Researcher: The target is a cyclin family protein from Nitrosopumilus sp., possibly a single domain: MDSSLLNYYGRLREGLALSDLTMNHAILIHEKVLNSKFRNGFDPFVLASSCVYIASRYRDTPRTLKQVSTIGGIPRKDIARCYRLLRKNSIEIGIVLPDSYNSDPDLKDWR

The starting binder is a nanobody, numbered sequentially rather than by an antibody scheme: QVQLVESGGGLVQAGGSLRLSCAASGIISSILSMGWYRQAPGKERELVAGIIISLGFTYYADSVKGRFTISRDNAKNTVYLQMNSLKPEDTAVYYCAAMGRNIRLEQYWGQGTQVTVSS

Here is the predicted structure of the unmutated complex.
């Protein structure tokens, strides 16, 4: 990751008040994607936003797509698209996502 | 299976400096991040500084920004905390911690090293 992407993660951490556990979880997901065949399949800032979204929900401190989009400046639809692709390929990438029972209302509005 | 050993604590006057070291051993490839936490008597353990090993990304508690610097020596599997401009409120037991590359982010802790800052 370059310095601009690391600064972006810092903005999300501060703006969303992410815990150390959630921040490290998001980074772990990001590393797993970069070590998979999907390493070049995502804009890095869209991917970072989706990793934070996933981690926050997994750790039962959920942030909505709207909250992440507002702080990060990435359109909700781009975050949602990335999330759905990560979910579809989660076994191959080696990530675990929260189940559909904890669905984000913002996510249901995006195709 | 990661073991962490801290060193470098001690007594220092306000305005002084200390450098803490944390040596990691065991399955080093399983470590995602390392960092420093501190706990003063009667208070909760709090983050001081952390580093994501693969990325070199560092982060700090607001109370230590500009005074403390975390760094690492990859060859020795060691992280350092350089503590400058020390204040009496920095007095605490300082713990090295690591987070593992697993879904639960399993944490490993050192035994702690005392830092005492006198006025």
């Amino acid at each position: 990751m370059d310095s601009s992407l690391l600064n972006y993660y810092g903005r999300l951490r501060e703006g969303l008040a992410l815990s150390d556990l959630t921040m490290n979880h998001a980074i772990l997901i990001h590393e797993k994607v970069l070590n998979s065949k999907f390493r070049n399949g995502f804009d890095p800032f869209v991917l970072a936003s989706s990793c934070v979204y996933i981690a926050s929900r997994y750790r039962d401190t959920p942030r909505t797509l709207k909250q992440v989009s507002t702080i990060g400046g990435i359109p909700r639809k781009d975050i949602a698209r990335c999330y759905r692709l990560l979910r579809k390929n989660s076994i191959e990438i080696g990530i675990v996502l929260p189940d559909s029972y904890n669905s984000d209302p913002d996510l249901k509005d995006w195709r | 299976q990661v073991q962490l050993v801290e060193s470098g604590g001690g007594l220092v006057q306000a305005g002084g400096s200390l450098r803490l070291s944390c040596a990691a051993s065991g399955i080093i490839s399983s470590i995602l991040s390392m960092g420093w936490y501190r706990q003063a008597p009667g208070k909760e353990r709090e983050l001081v500084a952390g580093i994501i090993i693969s990325l070199g990304f560092t982060y700090y508690a607001d109370s230590v920004k500009g005074r403390f610097t975390i760094s690492r020596d990859n060859a020795k599997n060691t992280v350092y905390l350089q503590m400058n401009s020390l204040k009496p409120e920095d007095t605490a037991v300082y713990y090295c911690a690591a987070m593992g590359r697993n879904i639960r982010l399993e944490q490993y802790w050192g035994q702690g090293t005392q830092v005492t800052v006198s006025s």

Where does it sit?

Modeller: On a mostly helical surface centred on the target's stretch from D20 to E31. All structures and binding outcomes here are computed, not measured. The nanobody's CDR1 meets target N24, CDR2 covers a hydrophobic patch around L6, M23 and I27, and CDR3 reaches L21, H25, E31 and V96.

Researcher: What does the edit pair Y59M/R101Y do to the nanobody?

Modeller: It makes a far poorer predicted binder. In CDR2, Y59 packs against target D20 and hydrogen-bonds to N24, while R101 in CDR3 forms a salt bridge with E31. Methionine lacks the hydroxyl and tyrosine the charge, so either loss could matter. The variant has no reliable pose from which to read new contacts.

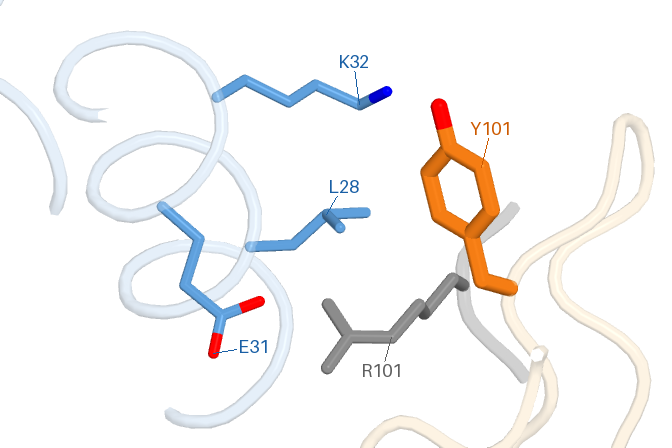
R101Y overlaid on the earlier pose near target L28, E31 and K32, with the old side chain gray, the new orange and target residues blue. These views use one predicted model apiece and draw its polar contacts as dashes; the text goes by what most predictions agree on, which may be fewer bonds.

Researcher: And I103P, in CDR3?

Modeller: That design is also a much poorer predicted binder. I103 rests on target V96. Proline restricts the backbone and may reshape the loop in this setting, but the placement is too uncertain to tell.

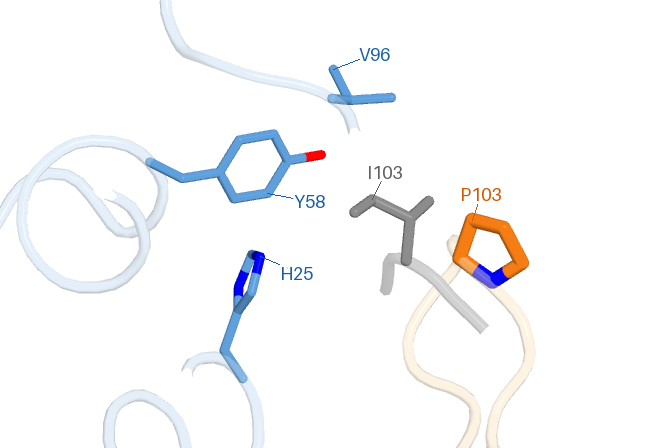
I103P overlaid on the earlier pose near target H25, Y58 and V96.

Researcher: How about its neighbour, N102W?

Modeller: A far poorer predicted binder results, with no dependable pose. N102 only grazes target L28, so there is little contact to lose. Tryptophan may simply be too bulky here.

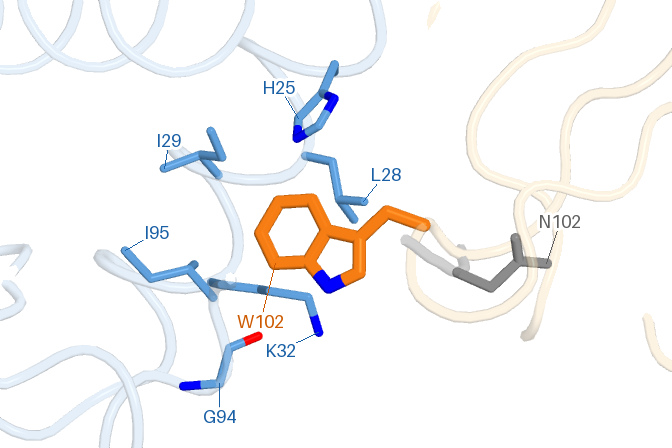
N102W overlaid on the earlier pose near target H25, L28 and K32.

Researcher: What about M99P, earlier in that loop?

Modeller: It is a much poorer predicted binder and cannot be placed reliably. M99 lies against target D20, L21 and N24. Proline probably cannot reach that surface and may distort the base of CDR3.

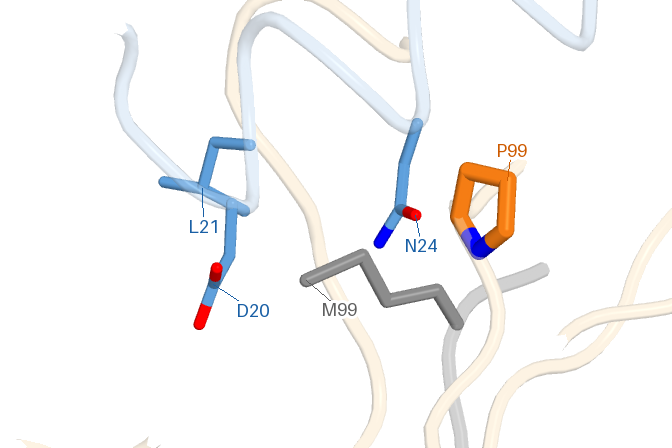
M99P with target D20, L21 and N24.

Researcher: And L32G/F57D/Y59S, across CDR1 and CDR2?

Modeller: Again a far poorer predicted binder, without a trustworthy pose. L32 packs on target N24, F57 on L6 and M23, and Y59 on D20. All become smaller, and aspartate brings charge to a greasy patch, but their effects cannot be separated.

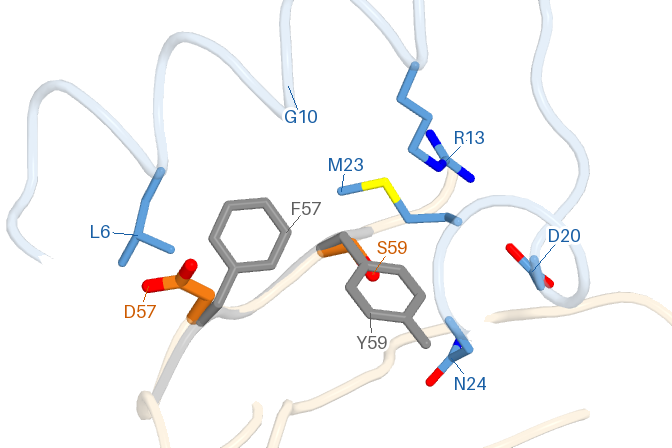
F57D and Y59S overlaid on the earlier pose near target L6, D20, M23 and N24.

Researcher: What happens with Y59F/R101Y/L105Y?

Modeller: They give a much poorer predicted binder, with its position unresolved. Phenylalanine keeps the ring at 59 but cannot hydrogen-bond to target N24, and the charge facing E31 goes again. Tyrosine might also crowd N24 and H25, where CDR3's L105 sits.

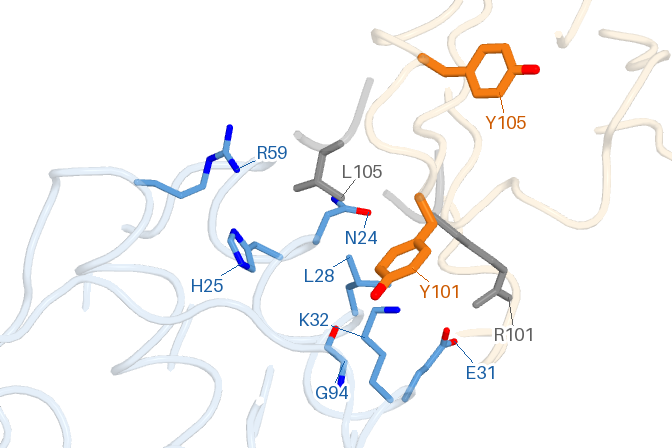
L105Y and R101Y overlaid on the earlier pose near target N24, H25, L28 and E31.

Researcher: How does L32Y/I52M/M99S fare?

Modeller: It is a far poorer predicted binder. L32 and M99 pack on target N24, and I52 in CDR2 brushes N24 and I27. Swapping them all plausibly spoils the fit around N24, though no clear pose confirms it.

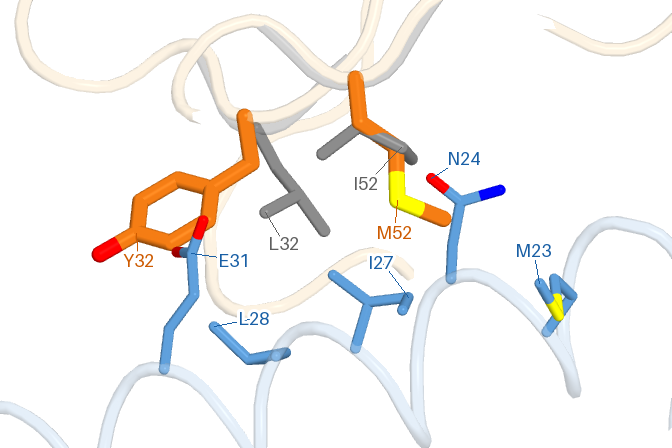
I52M and L32Y overlaid on the earlier pose near target N24, I27 and L28.

Researcher: And I52K alone?

Modeller: That is a much poorer predicted binder, with no convincing placement. Although isoleucine's contact is light, lysine may be burying a charge beside the target's hydrophobic I27.

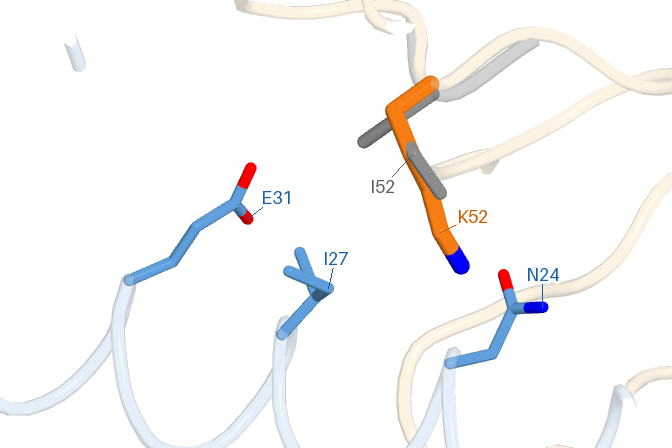
I52K overlaid on the earlier pose near target N24, I27 and E31.

Researcher: What of R101H/L105P?

Modeller: The pair yields a far poorer predicted binder and an uncertain pose. Histidine is short and mostly neutral, a weak substitute in the salt bridge to target E31. Proline may also forfeit leucine's packing on N24 and H25.

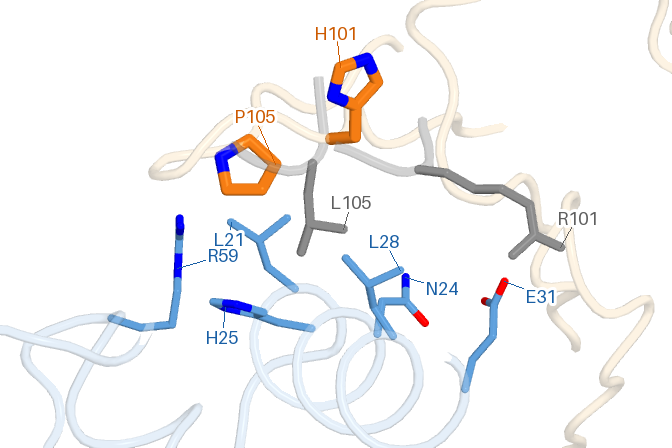
L105P and R101H with target N24, H25, L28 and E31.

Researcher: And S54N/I103W?

Modeller: As a predicted binder it is about level with the start, which remains the best design so far. W103 keeps target V96, adds packing on Y58 and makes a backbone hydrogen bond to R59. In CDR2, however, N54 loses serine's hydrogen bond to E31, and L55 leaves I27. Gains and losses may cancel.

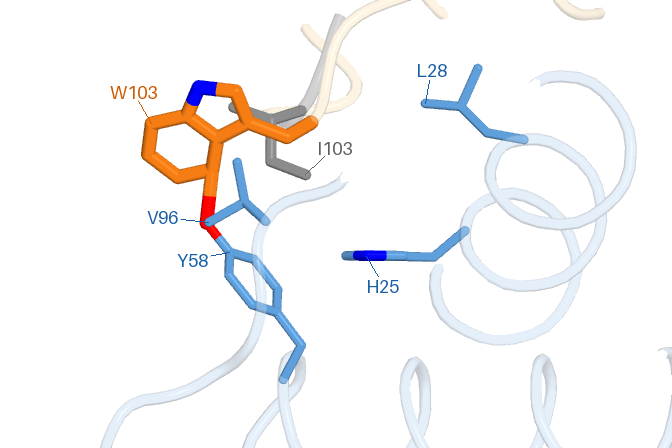
I103W with target H25, L28, Y58 and V96.

Researcher: What does S33T/I52V do?

Modeller: This is a poorer predicted binder, again without a firm pose. S33 in CDR1 hydrogen-bonds to target N24. Threonine keeps the hydroxyl but adds a methyl, while valine shortens the side chain near I27. Even modest changes may disturb a close fit here.

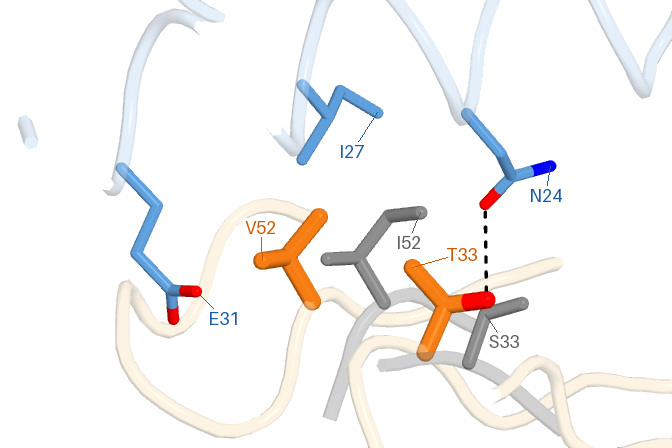
I52V and S33T with target N24, I27 and E31.

Researcher: How about G56N/N102T/I103P?

Modeller: It is a far better predicted binder and becomes the best design so far. The edited residues' contacts hardly change: position 56 has no stable partner, T102 still grazes target L28, and P103 still rests on V96. Elsewhere, binder Y59 gains M23, R101 gains L28, and R104 makes a backbone hydrogen bond to R59, while S54 loses E31 and L55 loses I27. Since I103P alone fares badly, its effect seems to depend on the accompanying edits, perhaps through loop shape.

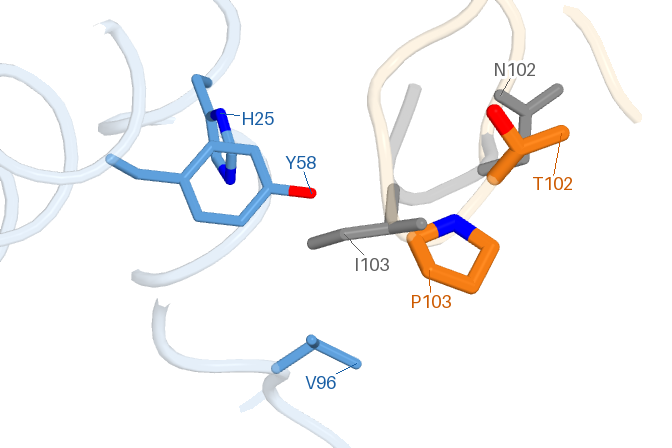
I103P and N102T with target H25, Y58 and V96.

Researcher: Building on that, what about S33P/R104Q?

Modeller: The result is a much poorer predicted binder, with no credible pose. Proline removes the hydroxyl that bonds to target N24. R104 hydrogen-bonds to Y58 and, through a backbone bond, to R59, and the shorter glutamine may not preserve that arrangement.

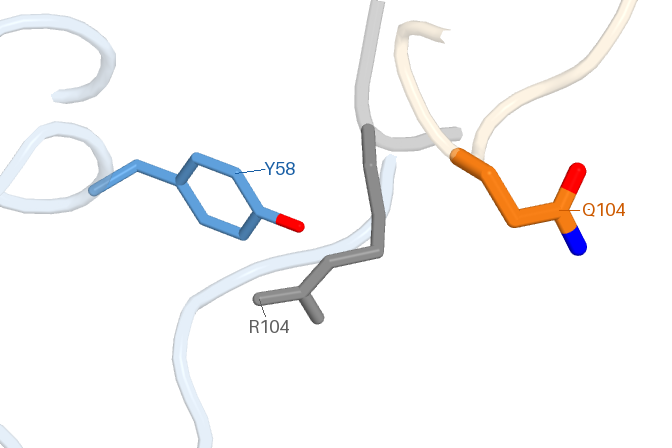
R104Q overlaid on the earlier pose near target Y58.

Researcher: And R101V/Q107W, both in CDR3?

Modeller: A far poorer predicted binder, whose placement is unclear. R101 packs on target L28 and pairs with E31, and valine has neither its reach nor its charge. Tryptophan could also be too large where Q107 meets L21.

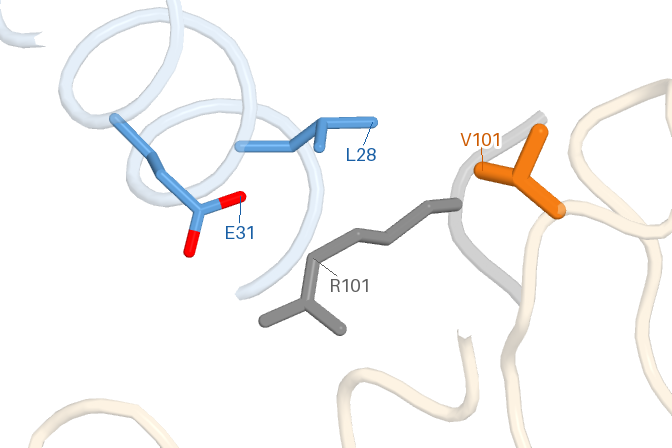
R101V overlaid on the earlier pose near target L28 and E31.

Researcher: What comes of L55F/M99L?

Modeller: A better predicted binder, now the best design so far. L55 touches target M1 and L6, whereas F55 gives up L6 and spreads over M1, I27, H30, E31 and L34, a surface that seems to suit a broad ring. L99 keeps L21 and N24 but leaves D20. Binder L32 gains L28, I52 settles on N24, and S54 regains its E31 bond. Meanwhile Y37 stops packing on D20, Y59 leaves M23, and R104 loses its R59 bond. The ring is a plausible cause, but neither edit appears alone.

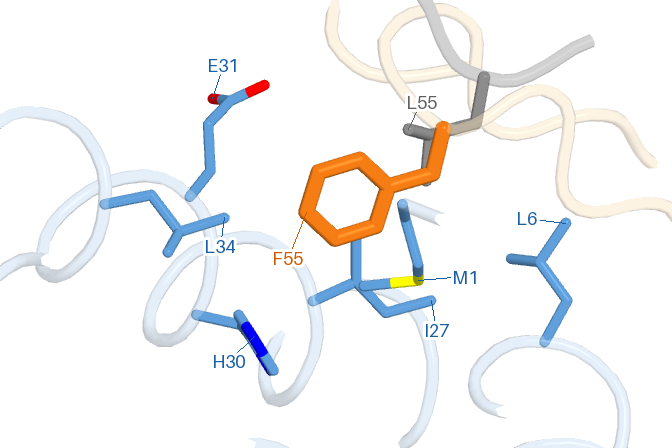
L55F with target M1, L6, I27, H30, E31 and L34.

Researcher: From there, what about S33L/T102L/P103N?

Modeller: That design is a far poorer predicted binder and has no settled pose. Leucine at 33 cannot keep serine's hydrogen bond to target N24, and at 102 it adds bulk beside L28. P103 packs on Y58 and V96 with a backbone hydrogen bond to R59, which the polar, more flexible asparagine may not sustain.

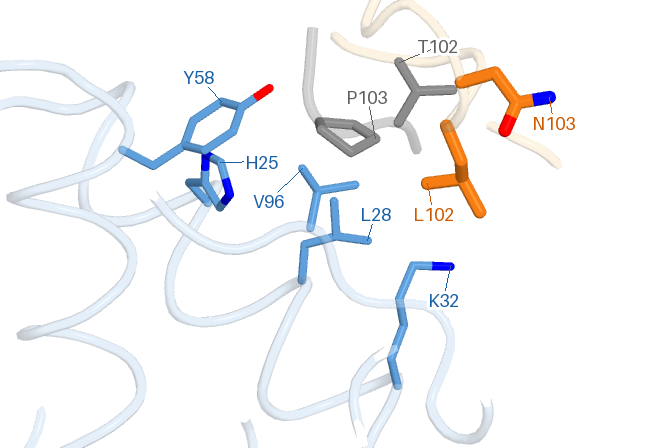
P103N and T102L overlaid on the earlier pose near target H25, L28, Y58 and V96.

Researcher: And N56Q, in CDR2?

Modeller: It is a better predicted binder and is carried forward. Position 56 only skims target L6 either way, but neighbouring F55 now packs on L6. The benefit may therefore be indirect, through a shift in CDR2.

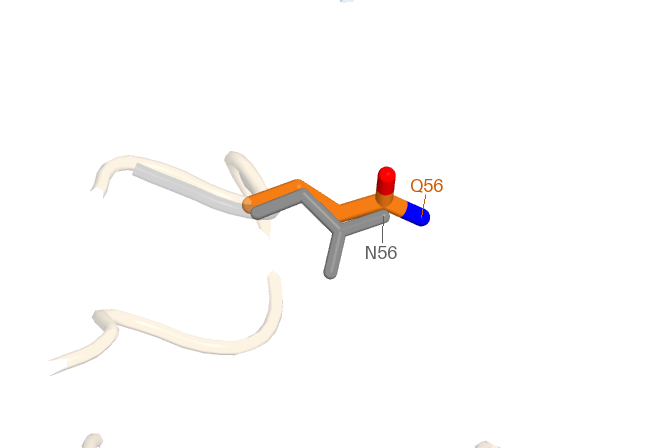
N56Q, with no target residue close enough to be drawn.

Researcher: Which design is best overall?

Modeller: It carries L55F/G56Q/M99L/N102T/I103P and is a far better predicted binder than the start, with a confidently modelled interface: QVQLVESGGGLVQAGGSLRLSCAASGIISSILSMGWYRQAPGKERELVAGIIISFQFTYYADSVKGRFTISRDNAKNTVYLQMNSLKPEDTAVYYCAALGRTPRLEQYWGQGTQVTVSS

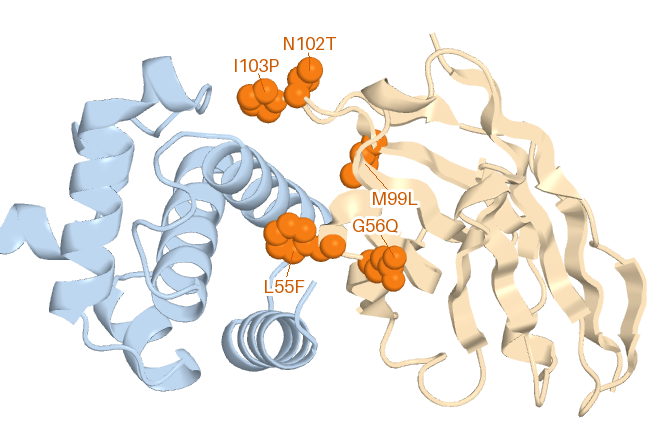
The whole final complex, with the target pale blue, the binder pale orange and the side chains that differ from the start as orange spheres.

Researcher: What does this target want from a binder?

Modeller: The predictions favor a close fit around target N24, with hydrogen bonds from binder S33 and Y59 and hydrophobic packing from L32, I52, L99 and L105. They favor aromatic rings at 55 and 57 over the patch around target L6 and I27, and arginine at 101 with serine at 54 facing E31. In the framework, Y37 and L47 meet target D20, while K65 pairs with E14 despite lying near R13. Proline at 103 suits V96 in the company of Q56 and T102, but not as a lone edit. The predictions argue against lysine at 52, proline at 99 and tryptophan at 102. Every design that replaces S33, Y59 or R101 also fares worse, though always alongside other edits.